# Editing an antibody against a mycobacterial DUF732 protein

The target is a DUF732 domain-containing protein from *Mycobacterium talmoniae*. The site considered here lies mostly in its C-terminal half, where helices and adjoining loops mix hydrophobic and charged side chains.

Target sequence: MRLANLLAPLVGLGVTLASPAHATGPTDTEFLHTLDQAQITYTSPDAAISYAQRVCQALDDDKPDKDILSLMISDNPTLLEWQAGAFLGASVAAYCPQHNR

Starting antibody Fv: VH: EVQLQESGAELMKPGASVKISCKATGYDITKYVMEWIKQRPGHSLEWIGEINPKYGLIYYNEKVKGKVTFTADASSNTAYMQLSSLTSEDSAVYYCARHGLGDSYWGQGTTLTVSS VL: DIELTQSPATLSVTPGDSVSLSCRASQSVFFLLHWYQQKSHESPRLLIKYVDDLDSGIPSRFSGSGSGTDFTLSINSVETEDFGVYFCQQSANAPKTFGGGTKLDIK

In silico complex, binder last:
């Protein structure tokens, strides 16, 4: 899996992308709250959640954590390193806790 | 070779303002985040904040909000930090730094002394 | 803010000793913990990034371990050039924060 397709979901500069129908549960709400506290902007909740699930898939595929972080920043050049770290940690906590260090 | 060269030591009076420069060579400052770090004598390092010059994104540590201002000048390849309303608590060594995921470059430090 | 607590504050050793330095975070920093060395009158030098990834040119006697909130820097067979202050630093949340440091002294 390649994370290069994630550029659009995390663009924080006012780009809006419509996402398909979706149910947001309590786990998703906690995840999005963490992103808001890290001042991470996203085009829609579904886009952010989809990105987090792709992060988890990359971890399941044994892609190194540092490479995932680098791809996030490369794909989302307005994302600061600590924001990328916060996103990665929130993604693991919400959607793939088996990868929690 | 990437290098960060900071401006020279400053001796200032309380209430004044100072602008510390950080000139980069070996890379284009508009393509990387620049960070600023403070170290008081005998204390740990304190992160002041960072600037992403390409997108004009700036983050200040809440503890220094209203005291510091970051700017960057692409034509001179130089970043700046201005400190206002100086007090003795501002006496410290100030570093500029560029951190990548795989690398770390630091300026040599600028000593600021604020004395009454 | 995430507080990093380093222990011990000072560690006195003889060259050839092996040592471990502790860094504890007040909340999880996942793998976003780094170690710096600072010698007197110098800028900090990155030793280890992302818990256990040695920076280029750092001797293999340095190693890192840990996860979440509990991290260790180990130096196997300390050399005279290793004396100085060691800081841990987290990049998982803003503000980025540093520990109070551990001073490694010659005995």
């Amino acid at each position: 899996m390649r994370l290069a397709n994630l550029l659009a979901p995390l663009v924080g500069l006012g780009v809006t992308l419509a996402s398909p129908a979706h149910a947001t549960g309590p786990t998703d709400t906690e995840f999005l709250h963490t992103l808001d506290q890290a001042q991470i902007t996203y085009t829609s909740p579904d886009a952010a959640i989809s990105y987090a699930q792709r992060v988890c898939q990359a971890l399941d595929d044994d892609k190194p954590d540092k490479d995932i972080l680098s791809l996030m920043i490369s794909d989302n050049p307005t994302l600061l390193e600590w924001q990328a770290g916060a996103f990665l940690g929130a993604s693991v906590a919400a959607y793939c806790p088996q990868h929690n260090r | 070779e990437v290098q960060l060269q900071e401006s020279g030591a400053e001796l200032m009076k309380p209430g004044a303002s100072v602008k510390i420069s950080c000139k980069a060579t070996g890379y284009d400052i508009t393509k990387y985040v620049m960070e600023w770090i403070k170290q008081r004598p005998g204390h740990s390092l304190e992160w002041i904040g960072e600037i992403n010059p390409k997108y004009g994104l700036i983050y200040y540590n809440e503890k220094v909000k209203g005291k510091v201002t970051f700017t960057a000048d692409a034509s001179s390849n130089t970043a700046y930090m201005q400190l206002s309303s100086l007090t003795s608590e501002d006496s410290a060594v100030y570093y500029c730094a560029r951190h990548g995921l795989g690398d770390s470059y630091w300026g040599q430090g600028t000593t600021l002394t604020v004395s009454s | 803010d995430i507080e990093l607590t380093q222990s011990p504050a000072t560690l006195s050793v003889t060259p050839g000793d092996s040592v471990s330095l502790s860094c504890r975070a007040s909340q999880s920093v996942f793998f976003l913990l780094h170690w710096y060395q600072q010698k007197s009158h110098e800028s900090p030098r990155l030793l280890i990034k992302y818990v256990d990834d040695l920076d280029s040119g750092i001797p293999s006697r340095f190693s890192g371990s840990g996860s979440g909130t509990d991290f260790t820097l180990s130096i196997n067979s300390v050399e005279t050039e290793d004396f100085g202050v060691y800081f841990c630093q987290q990049s998982a949340n803003a503000p980025k924060t540093f520990g109070g440091g551990t001073k490694l002294d010659i005995k």

Residues are numbered sequentially along each chain, not by an antibody scheme. Every structure and effect described here comes from computational prediction, not measurement. The starting antibody has no reliably modelled position on the target.

## Light-chain loops and CDR-H2

Heavy-chain Leu57Phe + light-chain Leu32Trp weakens predicted binding. Both edits replace leucine with a larger aromatic residue, in CDR-H2 and CDR-L1 respectively. Neither the start nor this variant docks convincingly, so contacts offer no explanation.

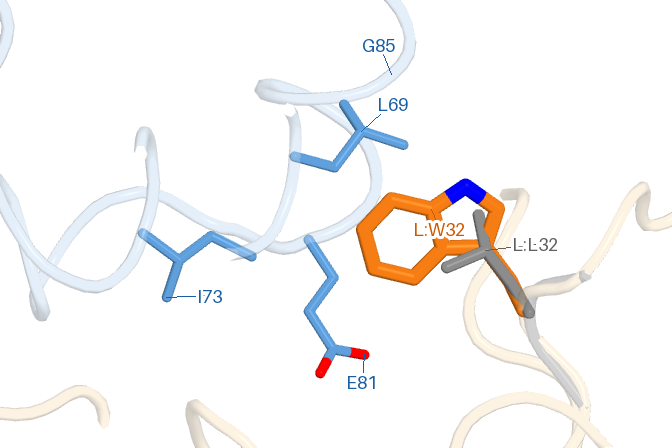
Light-chain Leu32Trp is shown with the old binder overlaid on the new pose, the old side chain gray, the new one orange, and target Leu69, Ile73, Glu81 and Gly85 blue. These views use one predicted model apiece and draw its polar contacts as dashes; some don't hold up in repeat predictions, and the text doesn't count them.

Light-chain Ala94Thr is expected to weaken binding. It puts a branched, polar side chain into CDR-L3, but the antibody's placement remains too uncertain to say why that hurts.

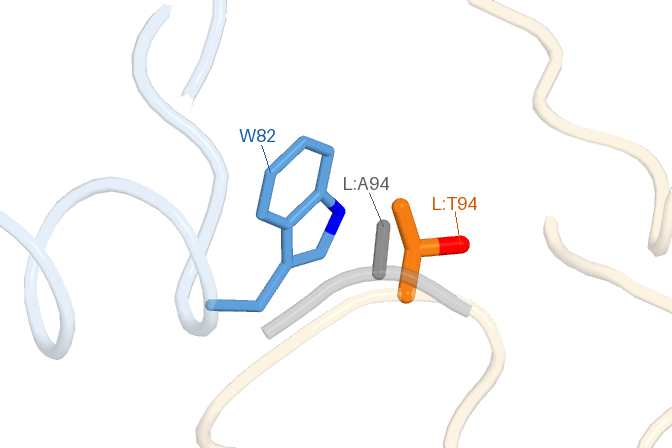
Light-chain Ala94Thr is shown with target Trp82.

If you make light-chain Ser91Ala, predicted binding goes up. The antibody now takes a defined position, with this CDR-L3 alanine against target Glu81. Removing the hydroxyl may spare the cost of burying a polar group. This variant becomes the best design so far.

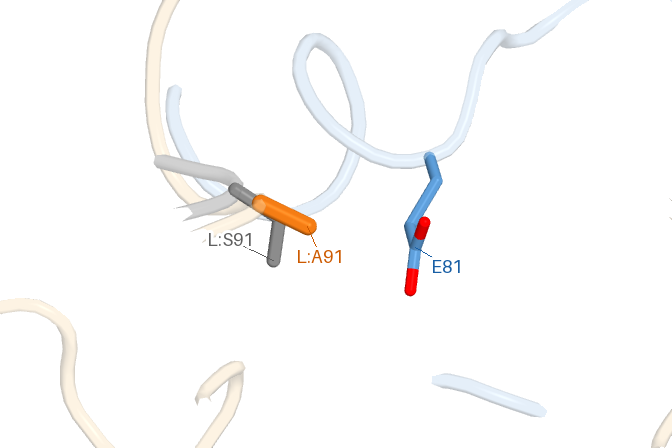
Light-chain Ser91Ala is shown with target Glu81.

## The heavy chain around target Thr78 and Glu81

Heavy-chain Leu57Ile + Gly100Leu improves modelled binding. In CDR-H2, isoleucine rests against target Thr78, which leucine only grazed. In CDR-H3, Leu100 brushes target Ile73 and Glu81, where glycine had no stable contact.

Elsewhere, heavy-chain Leu101 gains packing with target Leu69 and a backbone hydrogen bond to target Glu81, and light-chain Phe30 reaches target Asn100. Light-chain Phe31 leaves target Lys66, while light-chain Leu32 and Tyr50 leave target Leu69. Neither edit can be credited alone, and both carry forward.

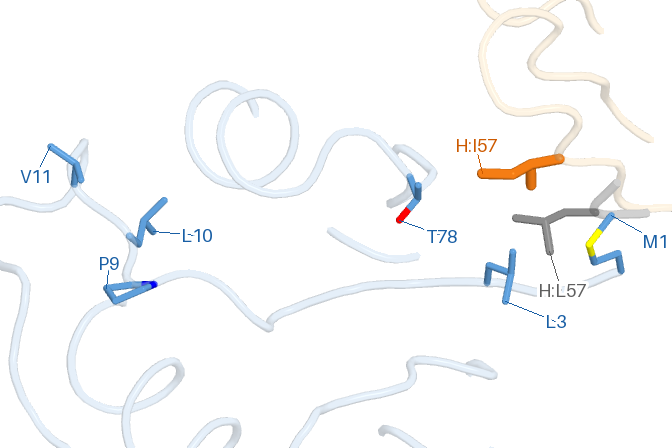
Heavy-chain Leu57Ile is shown with target Thr78 and N-terminal target residues including Met1, Leu3 and Leu10.

Heavy-chain His99Tyr is expected to improve binding. The CDR-H3 histidine hardly reaches target Glu81, whereas tyrosine lies against it and forms a hydrogen bond, probably because its greater length brings a donor to the carboxylate. Heavy-chain Leu101 gives up its own contacts with that glutamate, but heavy-chain Ile57 gains target Leu80, and light-chain Phe31 and Tyr50 recover target Lys66 and Leu69 respectively. The edit joins the best design so far.

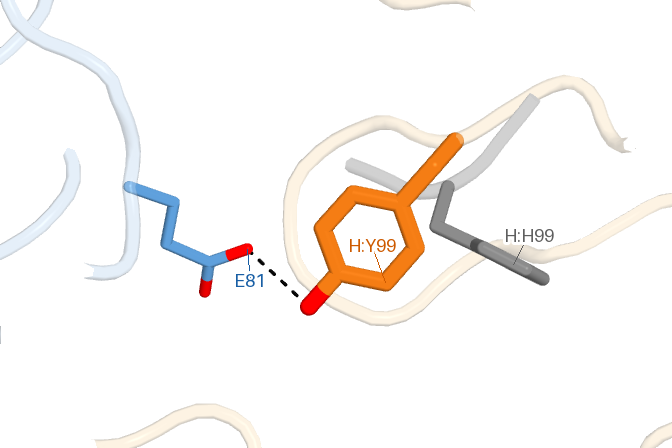
Heavy-chain His99Tyr is shown with target Glu81.

## Aromatic and charged contacts across the site

If you make heavy-chain Glu50Arg + light-chain Phe31Glu, predicted binding drops sharply, and the antibody no longer has a dependable placement. Beforehand, heavy-chain Glu50 in CDR-H2 touches target Leu80 and hydrogen-bonds to target Trp82, while light-chain Phe31 in CDR-L1 covers target Asp65, Lys66, Leu69 and Leu88. Arginine cannot accept that hydrogen bond, and glutamate brings negative charge to a partly hydrophobic patch containing an aspartate. Either could be responsible.

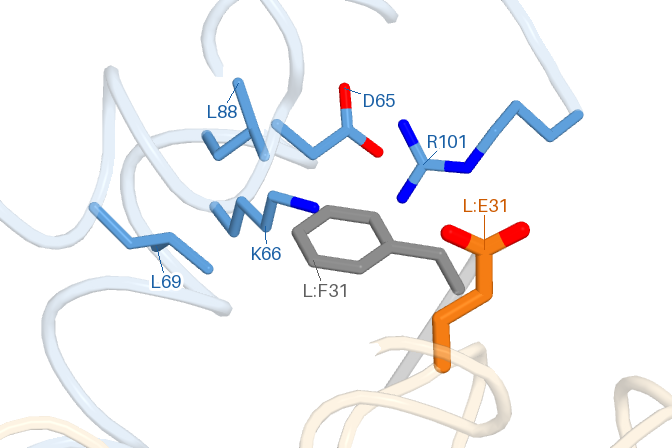
Light-chain Phe31Glu is shown with target Asp65, Lys66, Leu69, Leu88 and Arg101.

Light-chain Phe30Pro weakens computed binding. The CDR-L1 ring spans target Leu88, Gly89, Val92 and Asn100, and proline holds none of them. Light-chain Ser28 also loses its hydrogen bond to the target Arg101 backbone, and heavy-chain Leu101 leaves target Leu69. A broad ring plausibly suits the shallow hollow that a glycine leaves on a helix.

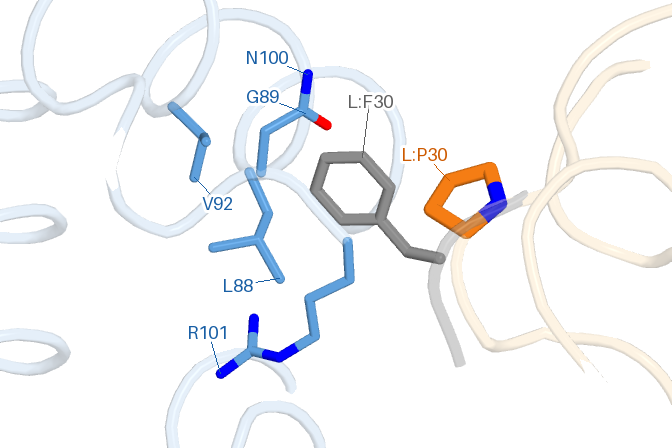
Light-chain Phe30Pro is shown with target Leu88, Gly89, Val92, Asn100 and Arg101.

Light-chain Phe30Leu + Tyr50His is expected to weaken binding greatly. Of the phenylalanine's partners, leucine keeps only target Gly89. In CDR-L2, histidine preserves the tyrosine's contact with target Lys66 and hydrogen bond to target Glu81, but loses target Leu69. The light-chain Ser28 hydrogen bond goes too. Reduced hydrophobic coverage is a likely cause, though each edit's share is unknown.

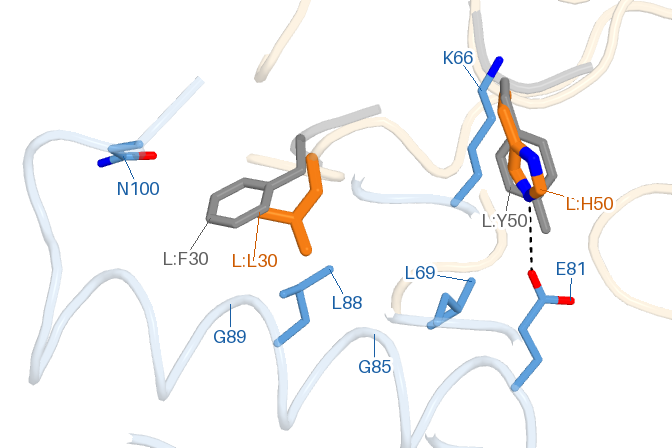
Light-chain Phe30Leu + Tyr50His is shown with target residues including Lys66, Leu69, Glu81 and Gly89.

If you make heavy-chain Tyr55His, predicted binding goes down. Both rings lie against target Pro77 and Thr78 from CDR-H2, so the contacts do not explain the difference.

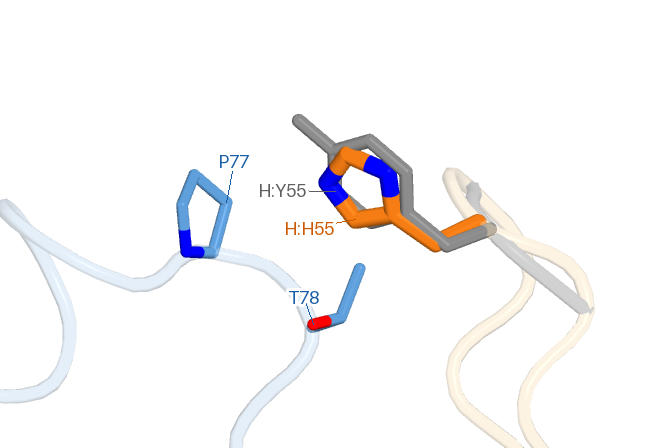
Heavy-chain Tyr55His is shown with target Pro77 and Thr78.

Light-chain Asp53Asn + Ala94Met severely weakens modelled binding and leaves the docking uncertain. In CDR-L2, Asp53 forms a salt bridge with target Lys66 that neutral asparagine cannot reproduce. In CDR-L3, Ala94 sits against target Trp82, where methionine may be too bulky. Crowding would fit the earlier threonine result, but this pair does not isolate it.

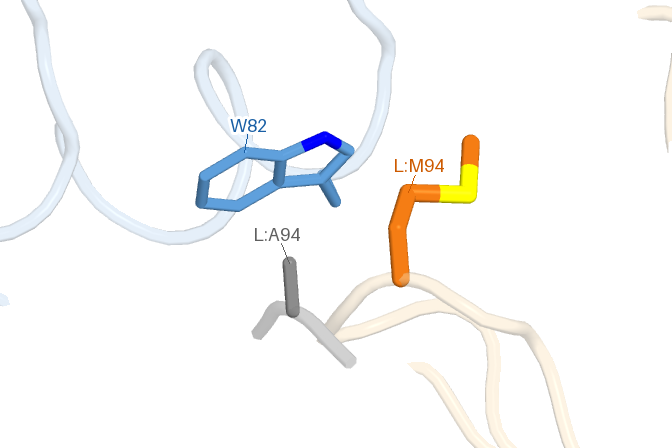
Light-chain Ala94Met is shown with target Trp82.

Heavy-chain Gly102Arg is expected to weaken binding. The CDR-H3 glycine skims target Glu81, yet arginine finds no lasting partner despite its opposite charge. Heavy-chain Leu101 trades target Leu69 for Ile73, and the light-chain Ser28 hydrogen bond disappears. Light-chain Asp52 gains a salt bridge to target Lys66 and light-chain Ala91 meets target Glu81, apparently without compensating. The loop may depend on glycine's small size or flexibility.

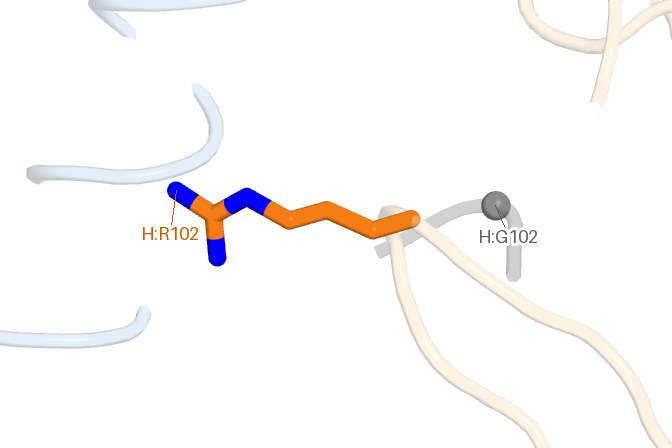
Heavy-chain Gly102Arg is shown with the old binder overlaid on the new pose and no target residue near enough to draw.

If you make light-chain Phe31Leu, computed binding goes down. Leucine retains target Asp65 but loses target Lys66, Leu69 and Leu88. Both side chains are hydrophobic, which suggests that the ring's size and shape matter here.

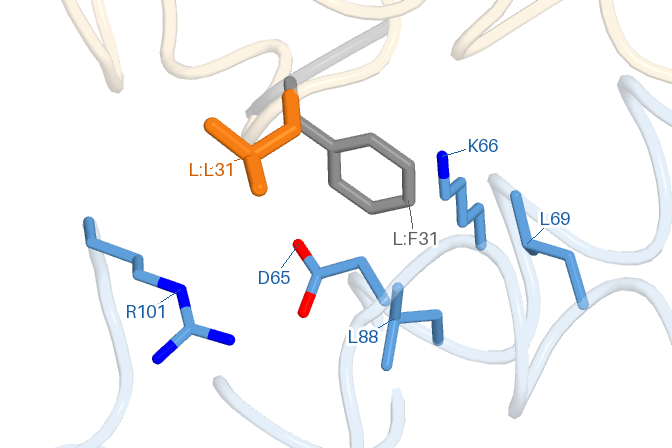
Light-chain Phe31Leu is shown with target Asp65, Lys66, Leu69, Leu88 and Arg101.

## Glancing contacts and their aromatic neighbours

Light-chain Val51Ala + Ala91Val has essentially no effect on predicted binding. Position 51 in CDR-L2 makes no consistent contact either way. At position 91, alanine lightly touches target Trp82, and valine also brushes target Glu81. Light-chain Ala92 gains a backbone-to-backbone hydrogen bond with target Ala86, while heavy-chain Leu101 exchanges packing against target Leu69 for a backbone hydrogen bond to target Glu81. These shifts may cancel out, and neither edit is kept.

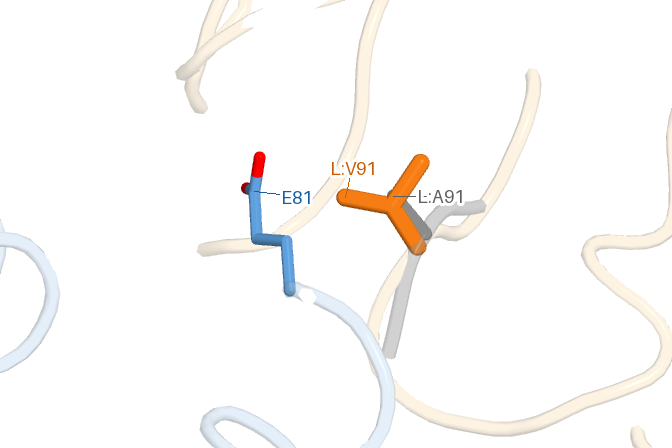
Light-chain Ala91Val is shown with target Glu81.

Light-chain Phe30Ile + Asp53Gly is expected to weaken binding greatly. Isoleucine holds only target Leu88 from the ring's patch, and glycine removes the salt bridge to target Lys66. The light-chain Ser28 hydrogen bond is lost, as is heavy-chain Leu101's contact with target Leu69. Both the packing and the charge losses could contribute.

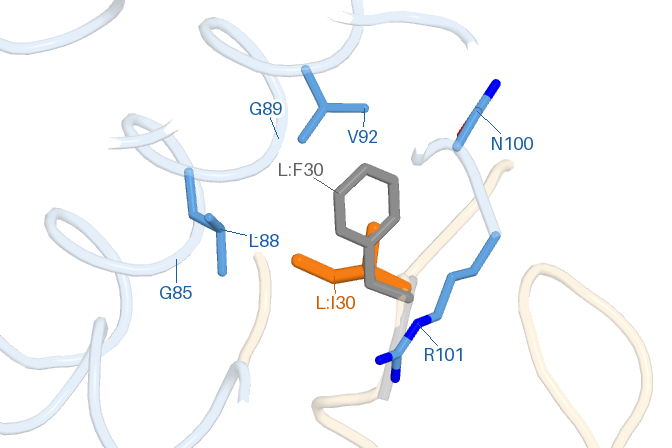
Light-chain Phe30Ile is shown with target residues including Leu88, Gly89, Val92 and Asn100.

If you make heavy-chain Val33Ser, modelled binding goes down. Either residue in CDR-H1 only grazes target Leu80. However, heavy-chain Tyr99 loses its hydrogen bond to target Glu81, while heavy-chain Leu101 bonds to that glutamate through its backbone and meets target Ile73. A hydrophobic residue at position 33 may help hold the tyrosine in place.

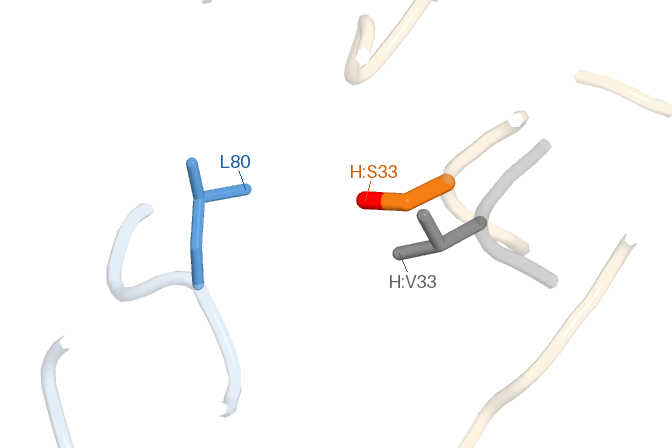
Heavy-chain Val33Ser is shown with target Leu80.

Light-chain Phe31Arg + Tyr50Asn sharply weakens predicted binding. At position 31, broad packing gives way to a backbone hydrogen bond with target Asp65. Asparagine keeps target Lys66 but loses target Leu69 and Glu81. The hydrogen bonds from heavy-chain Tyr99 and light-chain Ser28 vanish, and heavy-chain Glu35 comes near the like-charged target Glu81. A new bond from heavy-chain Asn52 to the target Pro77 backbone seems insufficient to offset all this.

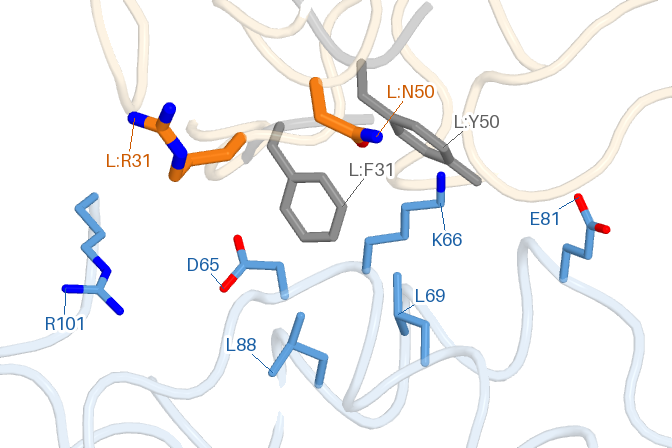
Light-chain Phe31Arg + Tyr50Asn is shown with target residues including Asp65, Lys66, Leu69 and Glu81.

Heavy-chain Val33Ile + light-chain Ala92Tyr is expected to improve binding. Isoleucine stays hydrophobic and, like valine, just reaches target Leu80. In CDR-L3, alanine's faint contacts with target Trp82, Gly85 and Ala86 become firmer tyrosine packing against target Gly85. This may be another ring fitting over a helical glycine, although neither edit is tested alone. Both are kept.

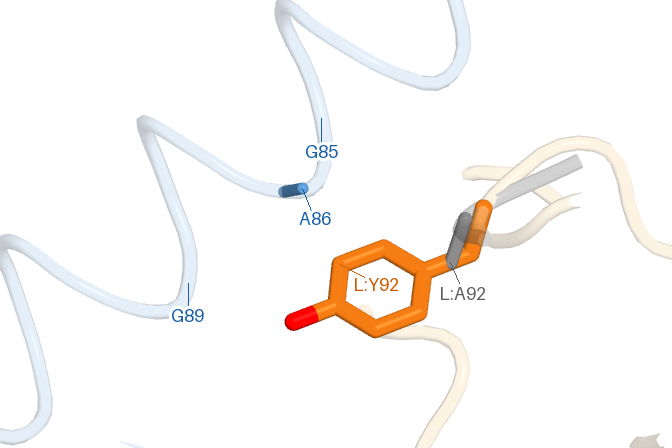
Light-chain Ala92Tyr is shown with target Gly85, Ala86 and Gly89.

## The whole interface

The best design overall combines heavy-chain Val33Ile + Leu57Ile + His99Tyr + Gly100Leu with light-chain Ser91Ala + Ala92Tyr. Its interface is confidently modelled, and its predicted binding is far better than that of the start.

Final sequences: VH: EVQLQESGAELMKPGASVKISCKATGYDITKYIMEWIKQRPGHSLEWIGEINPKYGIIYYNEKVKGKVTFTADASSNTAYMQLSSLTSEDSAVYYCARYLLGDSYWGQGTTLTVSS VL: DIELTQSPATLSVTPGDSVSLSCRASQSVFFLLHWYQQKSHESPRLLIKYVDDLDSGIPSRFSGSGSGTDFTLSINSVETEDFGVYFCQQAYNAPKTFGGGTKLDIK

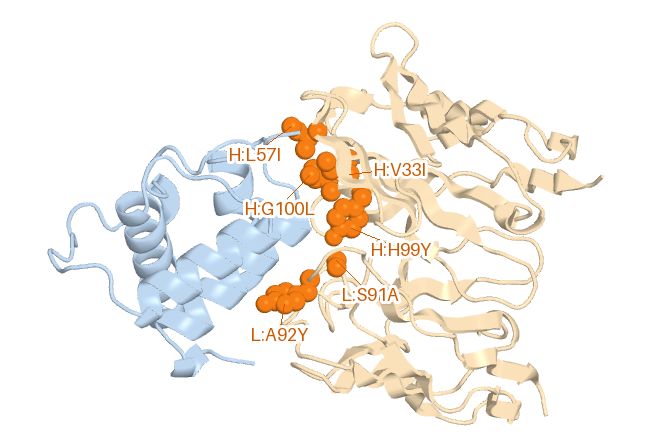
The final complex is shown with the target pale blue, the antibody pale orange, and side chains that differ from the start as orange spheres.

The predictions favor aromatic coverage of the target's helices. Light-chain Phe30 lies over target Gly89 and Val92, and light-chain Phe31 and Tyr50 cover target Lys66 and Leu69. Light-chain Tyr92 adds a ring at target Gly85. Single edits support the two phenylalanines, while the evidence for these tyrosines comes from pairs.

Among polar contacts, they favor heavy-chain Tyr99 and light-chain Tyr50 as hydrogen-bond donors to target Glu81, and heavy-chain Glu50 as an acceptor for target Trp82. Light-chain Asp53 seems worth keeping, though it is only edited in pairs and its salt bridge is not among the final design's main contacts.

Along the target loop from Pro77 to Leu80, the preferred partners are heavy-chain Tyr55 and Ile57, with a hydrophobic residue at heavy-chain position 33. Small side chains suit light-chain positions 91 and 94 and heavy-chain position 102. The predictions argue against shrinking the contacting rings or swapping them for charged residues, and against serine at heavy-chain 33 or arginine at heavy-chain 102.